User: I have a target, the Halobacterial output domain-containing protein from Halosimplex pelagicum (possibly one domain of it), and a nanobody as the starting binder.
Target: MDGLSQECVAVRRTYDSTATNPSIAVLEALADIKNKRPEELSGPNQPRLYDKVDTDALDQLLTDSEDLTVSFQFEQYRIRVTERELTVTLE
Starting nanobody: QVQLVESGGGLVQPGGRLRLSCAASGFSLRRAEVQWYRQSPGTERELVAAIIVRYGIPDYGDSVKGRFTISRDNAKTTVYLEMNSLKPEDTATYYCSAKQGGRTYWGRGTQVTVSS

Folding the sequences together gives this model.
Amino acid sequence: MDGLSQECVAVRRTYDSTATNPSIAVLEALADIKNKRPEELSGPNQPRLYDKVDTDALDQLLTDSEDLTVSFQFEQYRIRVTERELTVTLE
Amino acid sequence: QVQLVESGGGLVQPGGRLRLSCAASGFSLRRAEVQWYRQSPGTERELVAAIIVRYGIPDYGDSVKGRFTISRDNAKTTVYLEMNSLKPEDTATYYCSAKQGGRTYWGRGTQVTVSS
């Protein structure tokens, strides 16, 4: 257990939620951090974003709102996403 | 005019196979997540399979995993559901949906009946 870890920003980027669903933008960012293609993240024995987060709900919330930030944990990453920005930090 | 049209349903014996198609007209599915749902009378609509069309990343409901395969064509205008080892409990109306940009498009459904 590491309650003393400092956050380190691995990715900070903007995106267009009318062109790319927020959940897919998050998937693309995670692929970049892992130096993989997005389709390589869905193999056996890998935790999937879709198992941890209701991506339909995420996408619907963020495409309807300008002032909403959704924050959640996935693996060692803290993900913060809005309708136009996302940040992935290491704990 | 934006439309999703399902096809490929029908009557088949247990253990049989069918291939469903979900064809888009008036738009591309390239940036969409496409989902197949099914519903029998008196039940809740059940997610069967999904695909992130751009990357070809599939997901499956537990009841169909290993038996069904979701895919798309190279032009990304059609998504397929290959159904193998069909069982009577797979009998339902199957619907496809496409989700992109905060909008969800639905097809009208195609009937699949698995019966002796």
Where does the nanobody sit, and what holds it there?

Model: Both chains are numbered sequentially from their first residue. Everything here, structures and binding effects alike, is calculated; nothing has been measured.

The modelled site joins a target loop, S17 to N21, to nearby helices. It has a greasy part (I24, L27, P38, Y50) and many acids (E28, E39, D51, D56, D59), with R48 as a positive charge. From the binder's CDR2, I52 packs on target I24 and Y50, I57 on P38 and E39, and Y55 on E28 and P38, with a hydrogen bond to E28. Binder D59 forms a salt bridge with target R48. In CDR3, K99 pairs with target D56 and D59, and the backbones of K99 and G101 hydrogen-bond to N21. In CDR1, Q35 hydrogen-bonds to D56, while E33 sits near D56 and D59, acid facing acid.

User: Take R31N/P58T. R31, in CDR1, only grazes target A19, and P58, in CDR2, only grazes R48. If we swap in this variant, does the binder hold onto the target any differently?

Model: Not really; the predicted hold is about the same, so the starting design remains the running best. N31 and T58 make the same glancing contacts as before. Where the old side chains did little, exchanging them probably changes little.

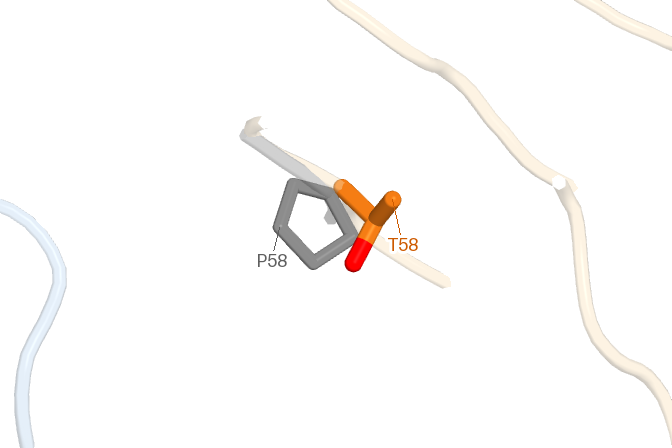
P58T, with the old side chain in gray and the new one in orange; no target residue is close enough to be drawn in blue. Each close-up shows one of several predicted models, with close polar atoms joined by dashes; the discussion ignores those that don't recur across predictions.

User: Next is G102D, in CDR3. G102 has only a slight contact with target T63. Does the variant lose or gain affinity relative to the running best?

Model: It loses affinity, by a large margin in the prediction, and is set aside. The model gives no trustworthy placement for D102, so its contacts can't be read. A likely reason is charge: the mutation brings another acid to a surface already rich in them.

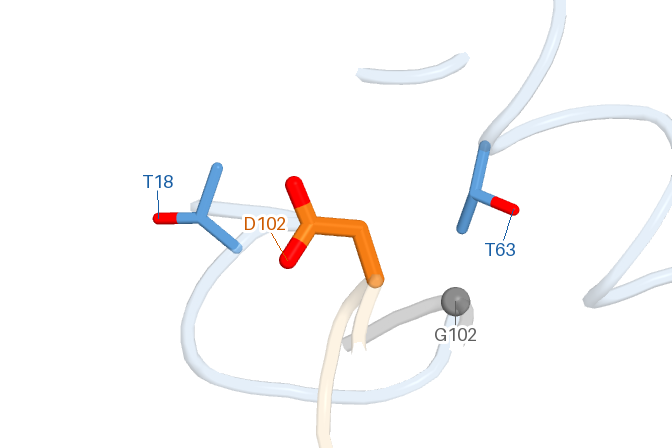
G102D beside target residues T18 and T63.

User: What about D59H/K99Y? That changes the CDR2 partner of target R48 and the CDR3 lysine that pairs with target D56 and D59. Does it leave the target bound more firmly than the running best does?

Model: No, far less firmly, by prediction, and the running best stays. Neither new residue is placed reliably. Tyrosine can't replace lysine's positive charge between two acids, which probably hurts, but the pair was tried together, so the share of each mutation is unknown.

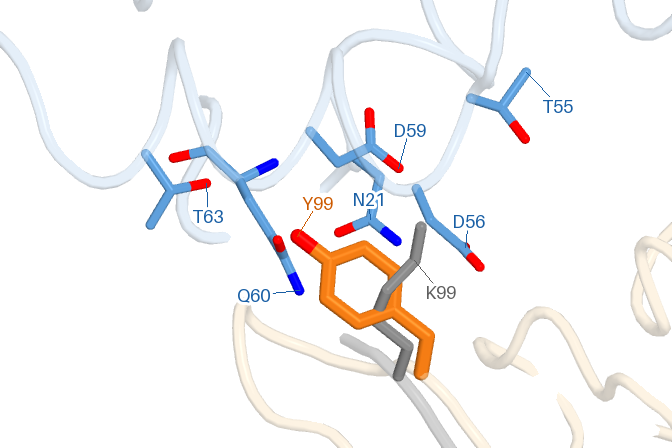
K99Y near target residues N21, D56, D59 and T63.

User: Now I52M/I57V, both in CDR2. I52 packs on target I24 and Y50, I57 on P38 and E39. Does the binder hold on any differently with these two?

Model: Yes, it is predicted to lose much of its hold, and the variant is dropped. The new contacts are too uncertain to describe. Both replacements are still nonpolar, so greasiness alone doesn't seem to be enough; the shape of the side chains may matter. Which mutation costs more can't be told.

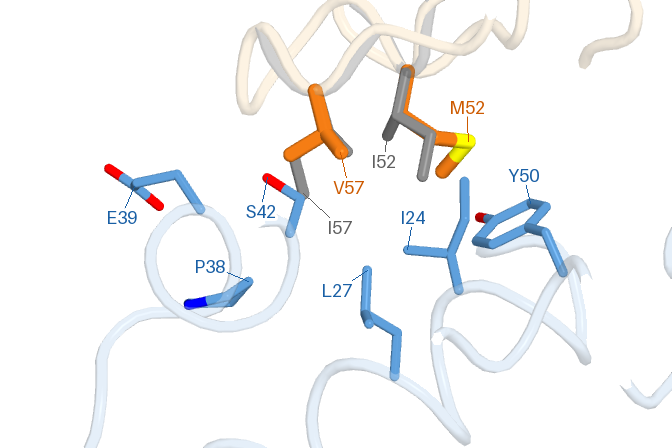
I52M and I57V, laid onto the earlier design's pose, near target residues I24, P38, E39 and Y50.

User: Consider G101S, in CDR3. G101 has no side chain, and its backbone hydrogen-bonds to target N21. Would serine there gain or lose affinity?

Model: The prediction is a plain loss, so glycine stays. The model isn't sure where S101 goes. Even this small side chain may be more than the spot beside the N21 loop tolerates.

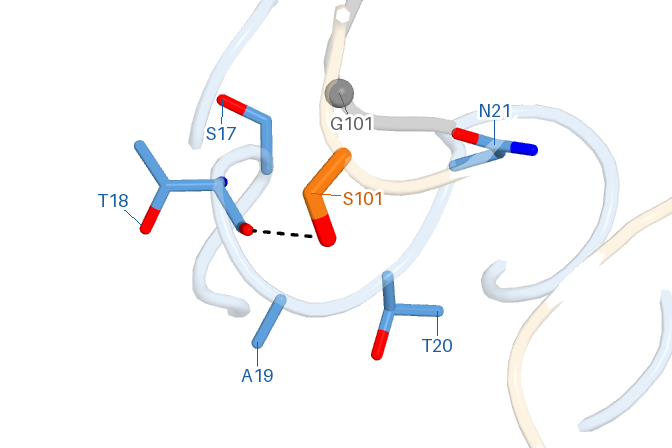
G101S beside the target loop residues S17 to N21.

User: And I52Y on its own? The isoleucine packs on target I24 and Y50, and tyrosine is larger and aromatic. Is the target bound more firmly?

Model: No, much less firmly, according to the prediction, and I52 is kept. No dependable contacts can be given for Y52. As this is a single mutation, the loss belongs to it: tyrosine is probably too bulky, or too polar, for a place that isoleucine fills.

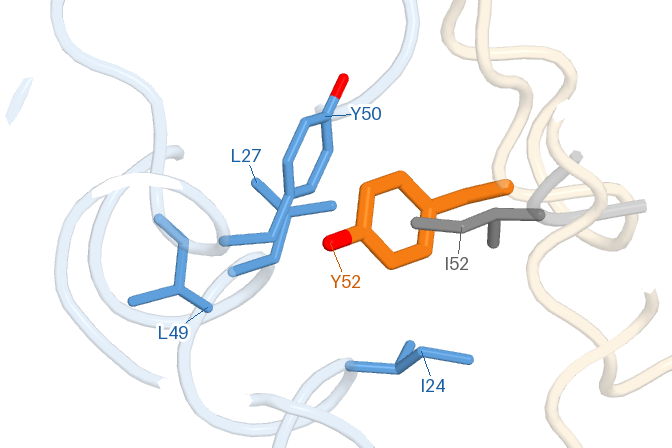
I52Y near target residues I24, L27 and Y50.

User: Then try going smaller, with I52V/P58S. P58 still only brushes target R48. Does the hold change?

Model: Yes, it weakens greatly in the prediction, and the running best is unchanged. Again the pose is unreliable. Valine is slightly smaller than isoleucine and may fill the space against I24 and Y50 less well, though P58S came along and its part isn't separated here.

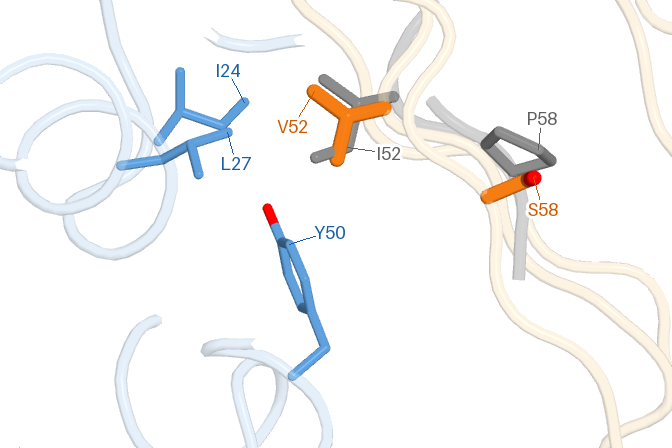
I52V and P58S, with target residues I24, L27 and Y50.

User: Back to CDR3 with G102L, at the glycine that lightly touches target T63. Does leucine there lose or gain affinity?

Model: It gains affinity, by prediction, and G102L becomes the running best. L102 packs on target T18 and T63, and its backbone hydrogen-bonds to the backbone of T18. There is a price: I57 no longer packs on P38, and K99 loses its salt bridges with D56 and D59. The likely benefit is nonpolar contact where glycine offered almost none.

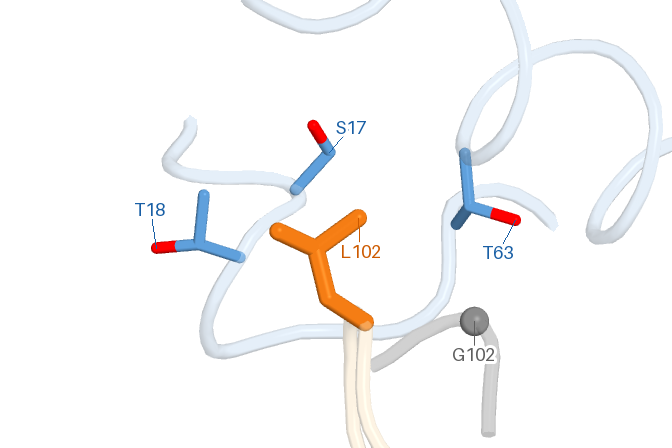
G102L beside target residues S17, T18 and T63.

User: On that new background, take I52Y/G101I. I52 still packs on target I24 and Y50, and G101 still has its backbone hydrogen bond to N21. Is the result held more firmly than the running best?

Model: No, far less firmly, the model predicts, and the variant isn't carried forward. No contacts can be assigned with confidence. Y52 was costly alone, and I101 puts a bulky side chain where glycine had none; either or both could be responsible.

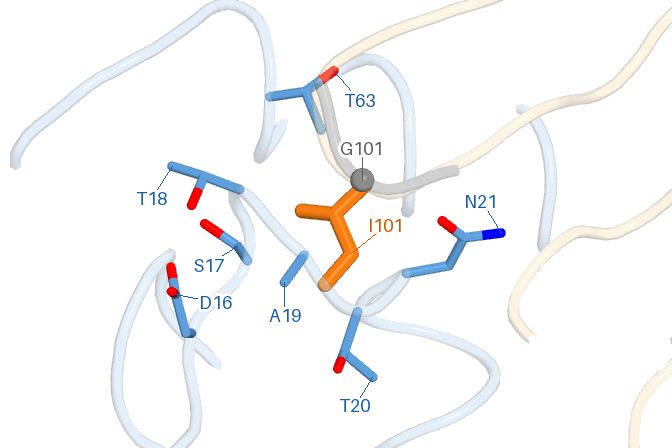
G101I, laid onto the earlier design's pose, near target residues T18 to N21 and T63.

User: How about R54M/G101N? R54, in CDR2, is only just in reach of target E28, and G101 is the same glycine next to N21. Does the binder hold on differently?

Model: Yes, it is predicted to lose hold badly, so both old residues stay. The new pose can't be trusted. Losing R54's positive charge near E28 might matter a little, but N101 again adds a side chain in place of glycine. The two effects aren't separated.

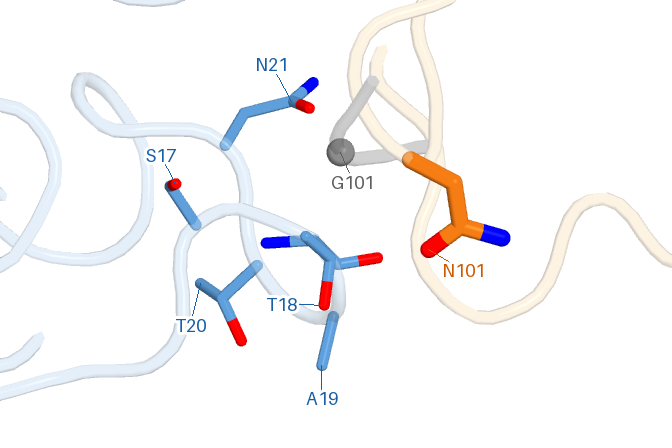
G101N beside the target loop residues S17 to N21.

User: I52L/D59S, then. I52 has its usual packing on target I24 and Y50. D59 pairs with R48 but also sits close to D51, a like charge. Gain or loss of affinity?

Model: A large loss, in the prediction, and the running best holds its place. The contacts are unclear once more. Leucine is as greasy as isoleucine but branched differently, and S59 gives up the charge that paired with R48. Either could contribute.

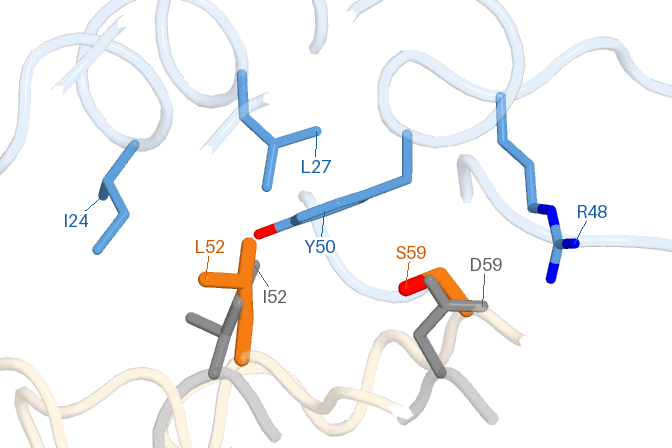
I52L and D59S near target residues I24, L27, R48 and Y50.

User: Next, P58S/T104R. P58 now makes a backbone hydrogen bond to target R48, while T104, in CDR3, has no steady contact with the target. Does this pair bind more firmly than the running best?

Model: Yes, more firmly, by prediction, and P58S/T104R is carried forward. S58 keeps the backbone hydrogen bond, and R104 forms a salt bridge with target D56. K99 regains its salt bridges with D56 and D59, and I57 its packing on P38, though L102 no longer packs on T18. A positive charge facing the acids is the likeliest help, but the mutations weren't tested apart.

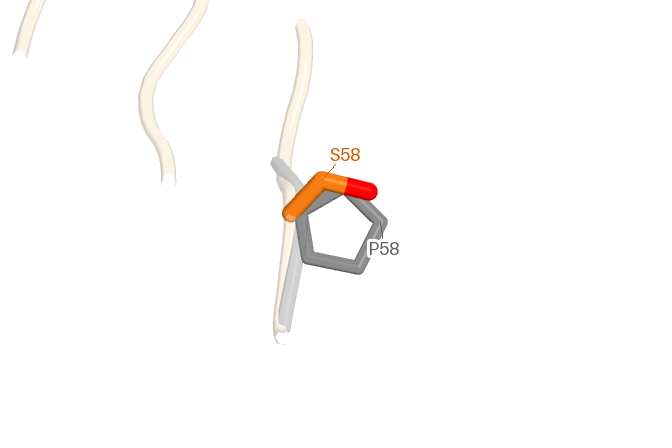
P58S, with no target residue close enough to be drawn.

User: Now Y55E/G101H. Y55 packs on target E28 and P38 and hydrogen-bonds to E28; G101's backbone bonds to N21. Does the hold change?

Model: Yes, it drops sharply in the prediction, and the variant is rejected. Neither new residue has a reliable position. E55 would set an acid against target E28 and lose the aromatic ring, while H101 adds bulk. Both are plausible causes, and neither can be singled out.

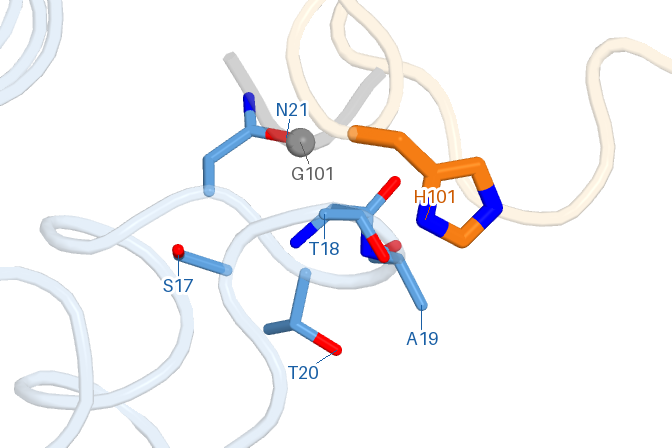
G101H, laid onto the earlier design's pose, beside the target loop residues S17 to N21.

User: G101D alone would test that glycine with a charged residue. Does it lose or gain affinity?

Model: It loses a great deal of predicted affinity, and G101 remains. The model can't place D101 with confidence. Serine alone was also unfavorable here, though less so, which suggests that a side chain is a problem in itself and that a negative charge on this acidic surface may add to it.

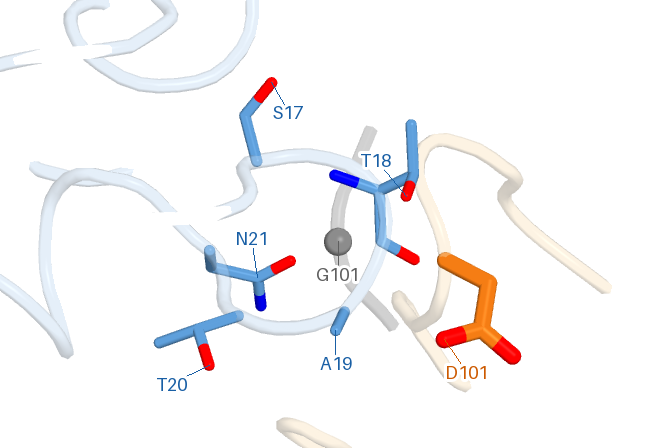
G101D beside the target loop residues S17 to N21.

User: What of D59Y in CDR2? It would give up the salt bridge with target R48, and also the closeness to D51. Is the target bound more firmly?

Model: Yes, the prediction is for firmer binding, and D59Y joins the running best. Y59 packs on target Y50, and E33 no longer crowds D56. Aromatic contact, plus relief from the nearby acid D51, probably outweighs the lost salt bridge.

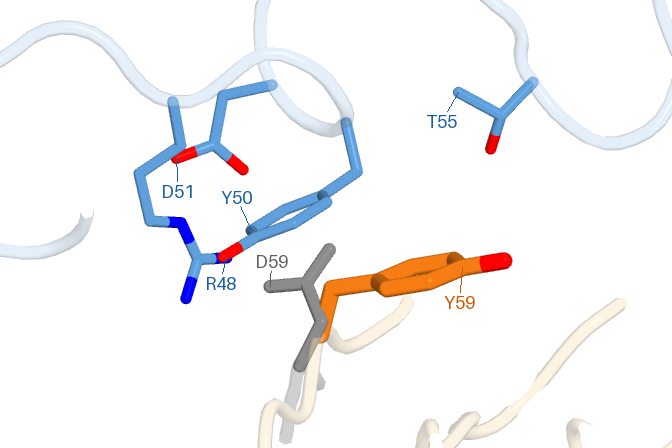
D59Y near target residues R48, Y50, D51 and T55.

User: Consider L29F/R54E. L29, in CDR1, has no steady contact with the target, and R54 barely reaches E28. Does the binder hold on any differently?

Model: Yes, it is predicted to hold on better, and both mutations are kept. F29 still touches nothing steadily, and E54 sits near E28 as a like charge, which by itself should be unfavorable. The gains appear elsewhere: R31 forms a salt bridge with E28, K99's backbone hydrogen-bonds to N21, and Q100's side chain hydrogen-bonds to the backbone of A19. The contacts don't show how the mutations bring this about, or which one matters.

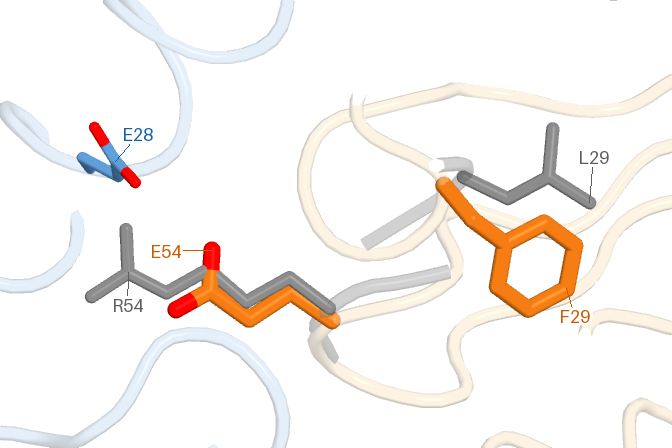
L29F and R54E, with target residue E28.

User: Then I57V/Y59S. I57 packs on target P38 and E39, and Y59 on Y50. Would this pair gain or lose affinity?

Model: It loses affinity, plainly, in the prediction, so the running best stands. V57 now packs on S42 and Y50 instead, and S59 has no steady contact. Serine is too small and polar to replace the aromatic packing on Y50, a probable part of the loss, but V57's share is unknown.

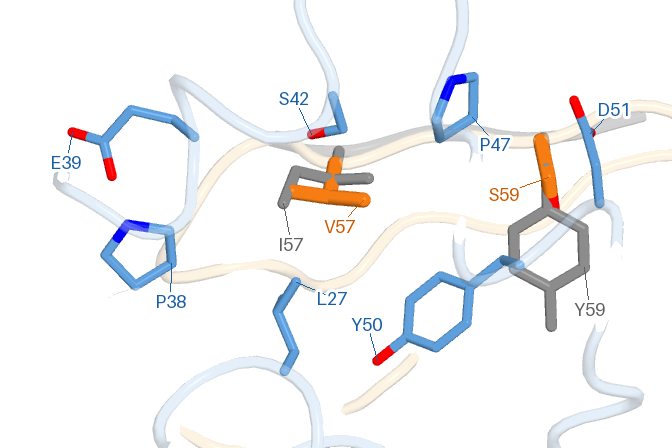
I57V and Y59S near target residues P38, E39, S42 and Y50.

User: And I52M by itself, against the current packing on target I24 and Y50? Is that bound more firmly?

Model: No, less firmly, by a plain margin in the prediction, and I52 stays. M52 still packs on both I24 and Y50, but I57 loses its packing on P38. Methionine's longer, more flexible side chain may suit the spot less well, at its neighbor's expense.

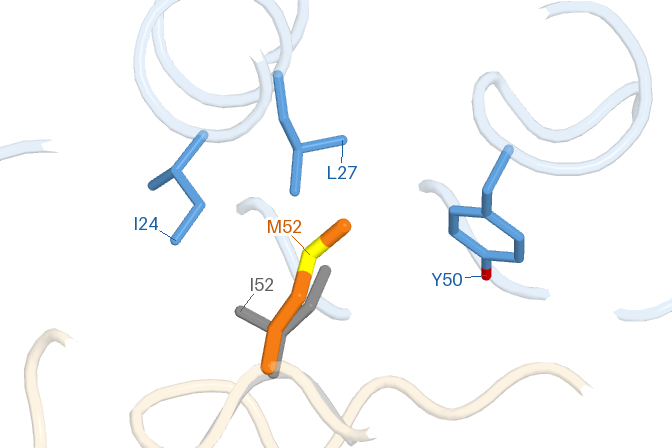
I52M near target residues I24, L27 and Y50.

User: Which design is best overall, then?

Model: The one that carries L29F, R54E, P58S, D59Y, G102L and T104R. It is predicted to bind far better than the starting nanobody, though whether it really binds is unknown.
Best design: QVQLVESGGGLVQPGGRLRLSCAASGFSFRRAEVQWYRQSPGTERELVAAIIVEYGISYYGDSVKGRFTISRDNAKTTVYLEMNSLKPEDTATYYCSAKQGLRRYWGRGTQVTVSS

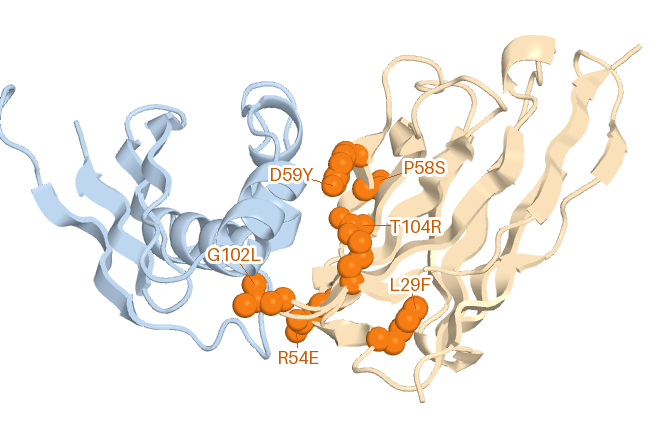
The whole complex, with the target in pale blue, the binder in pale orange and the side chains that differ from the start as orange spheres.

User: What does this target want from a binder?

Model: The predictions favor matching its two characters, greasy and acidic. For the greasy part, keep isoleucine at 52: tyrosine and methionine each lose on their own, and valine and leucine lose in company. I57 and Y55 pack beside it and look worth keeping, though they were only changed alongside other residues. At 59, an aromatic tyrosine against target Y50 is favored over the original aspartate.

For the acids, use positive charge. K99 pairs with D56 and D59, and R104 adds a salt bridge with D56, though the evidence for each comes from paired mutations. R31 reaches E28 in the best design, yet asparagine did equally well there at the start, when R31 had no such contact.

Near the S17 to N21 loop, leave G101 as glycine; serine and aspartate each lose alone, and every larger residue tried there lost in a pair. Its neighbor 102 is different: leucine helps, while aspartate hurts badly.

So avoid side chains at 101, acids at 101 and 102, and substitutes for I52. E54 is a caution against making that a blanket rule about acids: it came in with a favorable pair despite sitting near E28, for reasons the contacts leave open.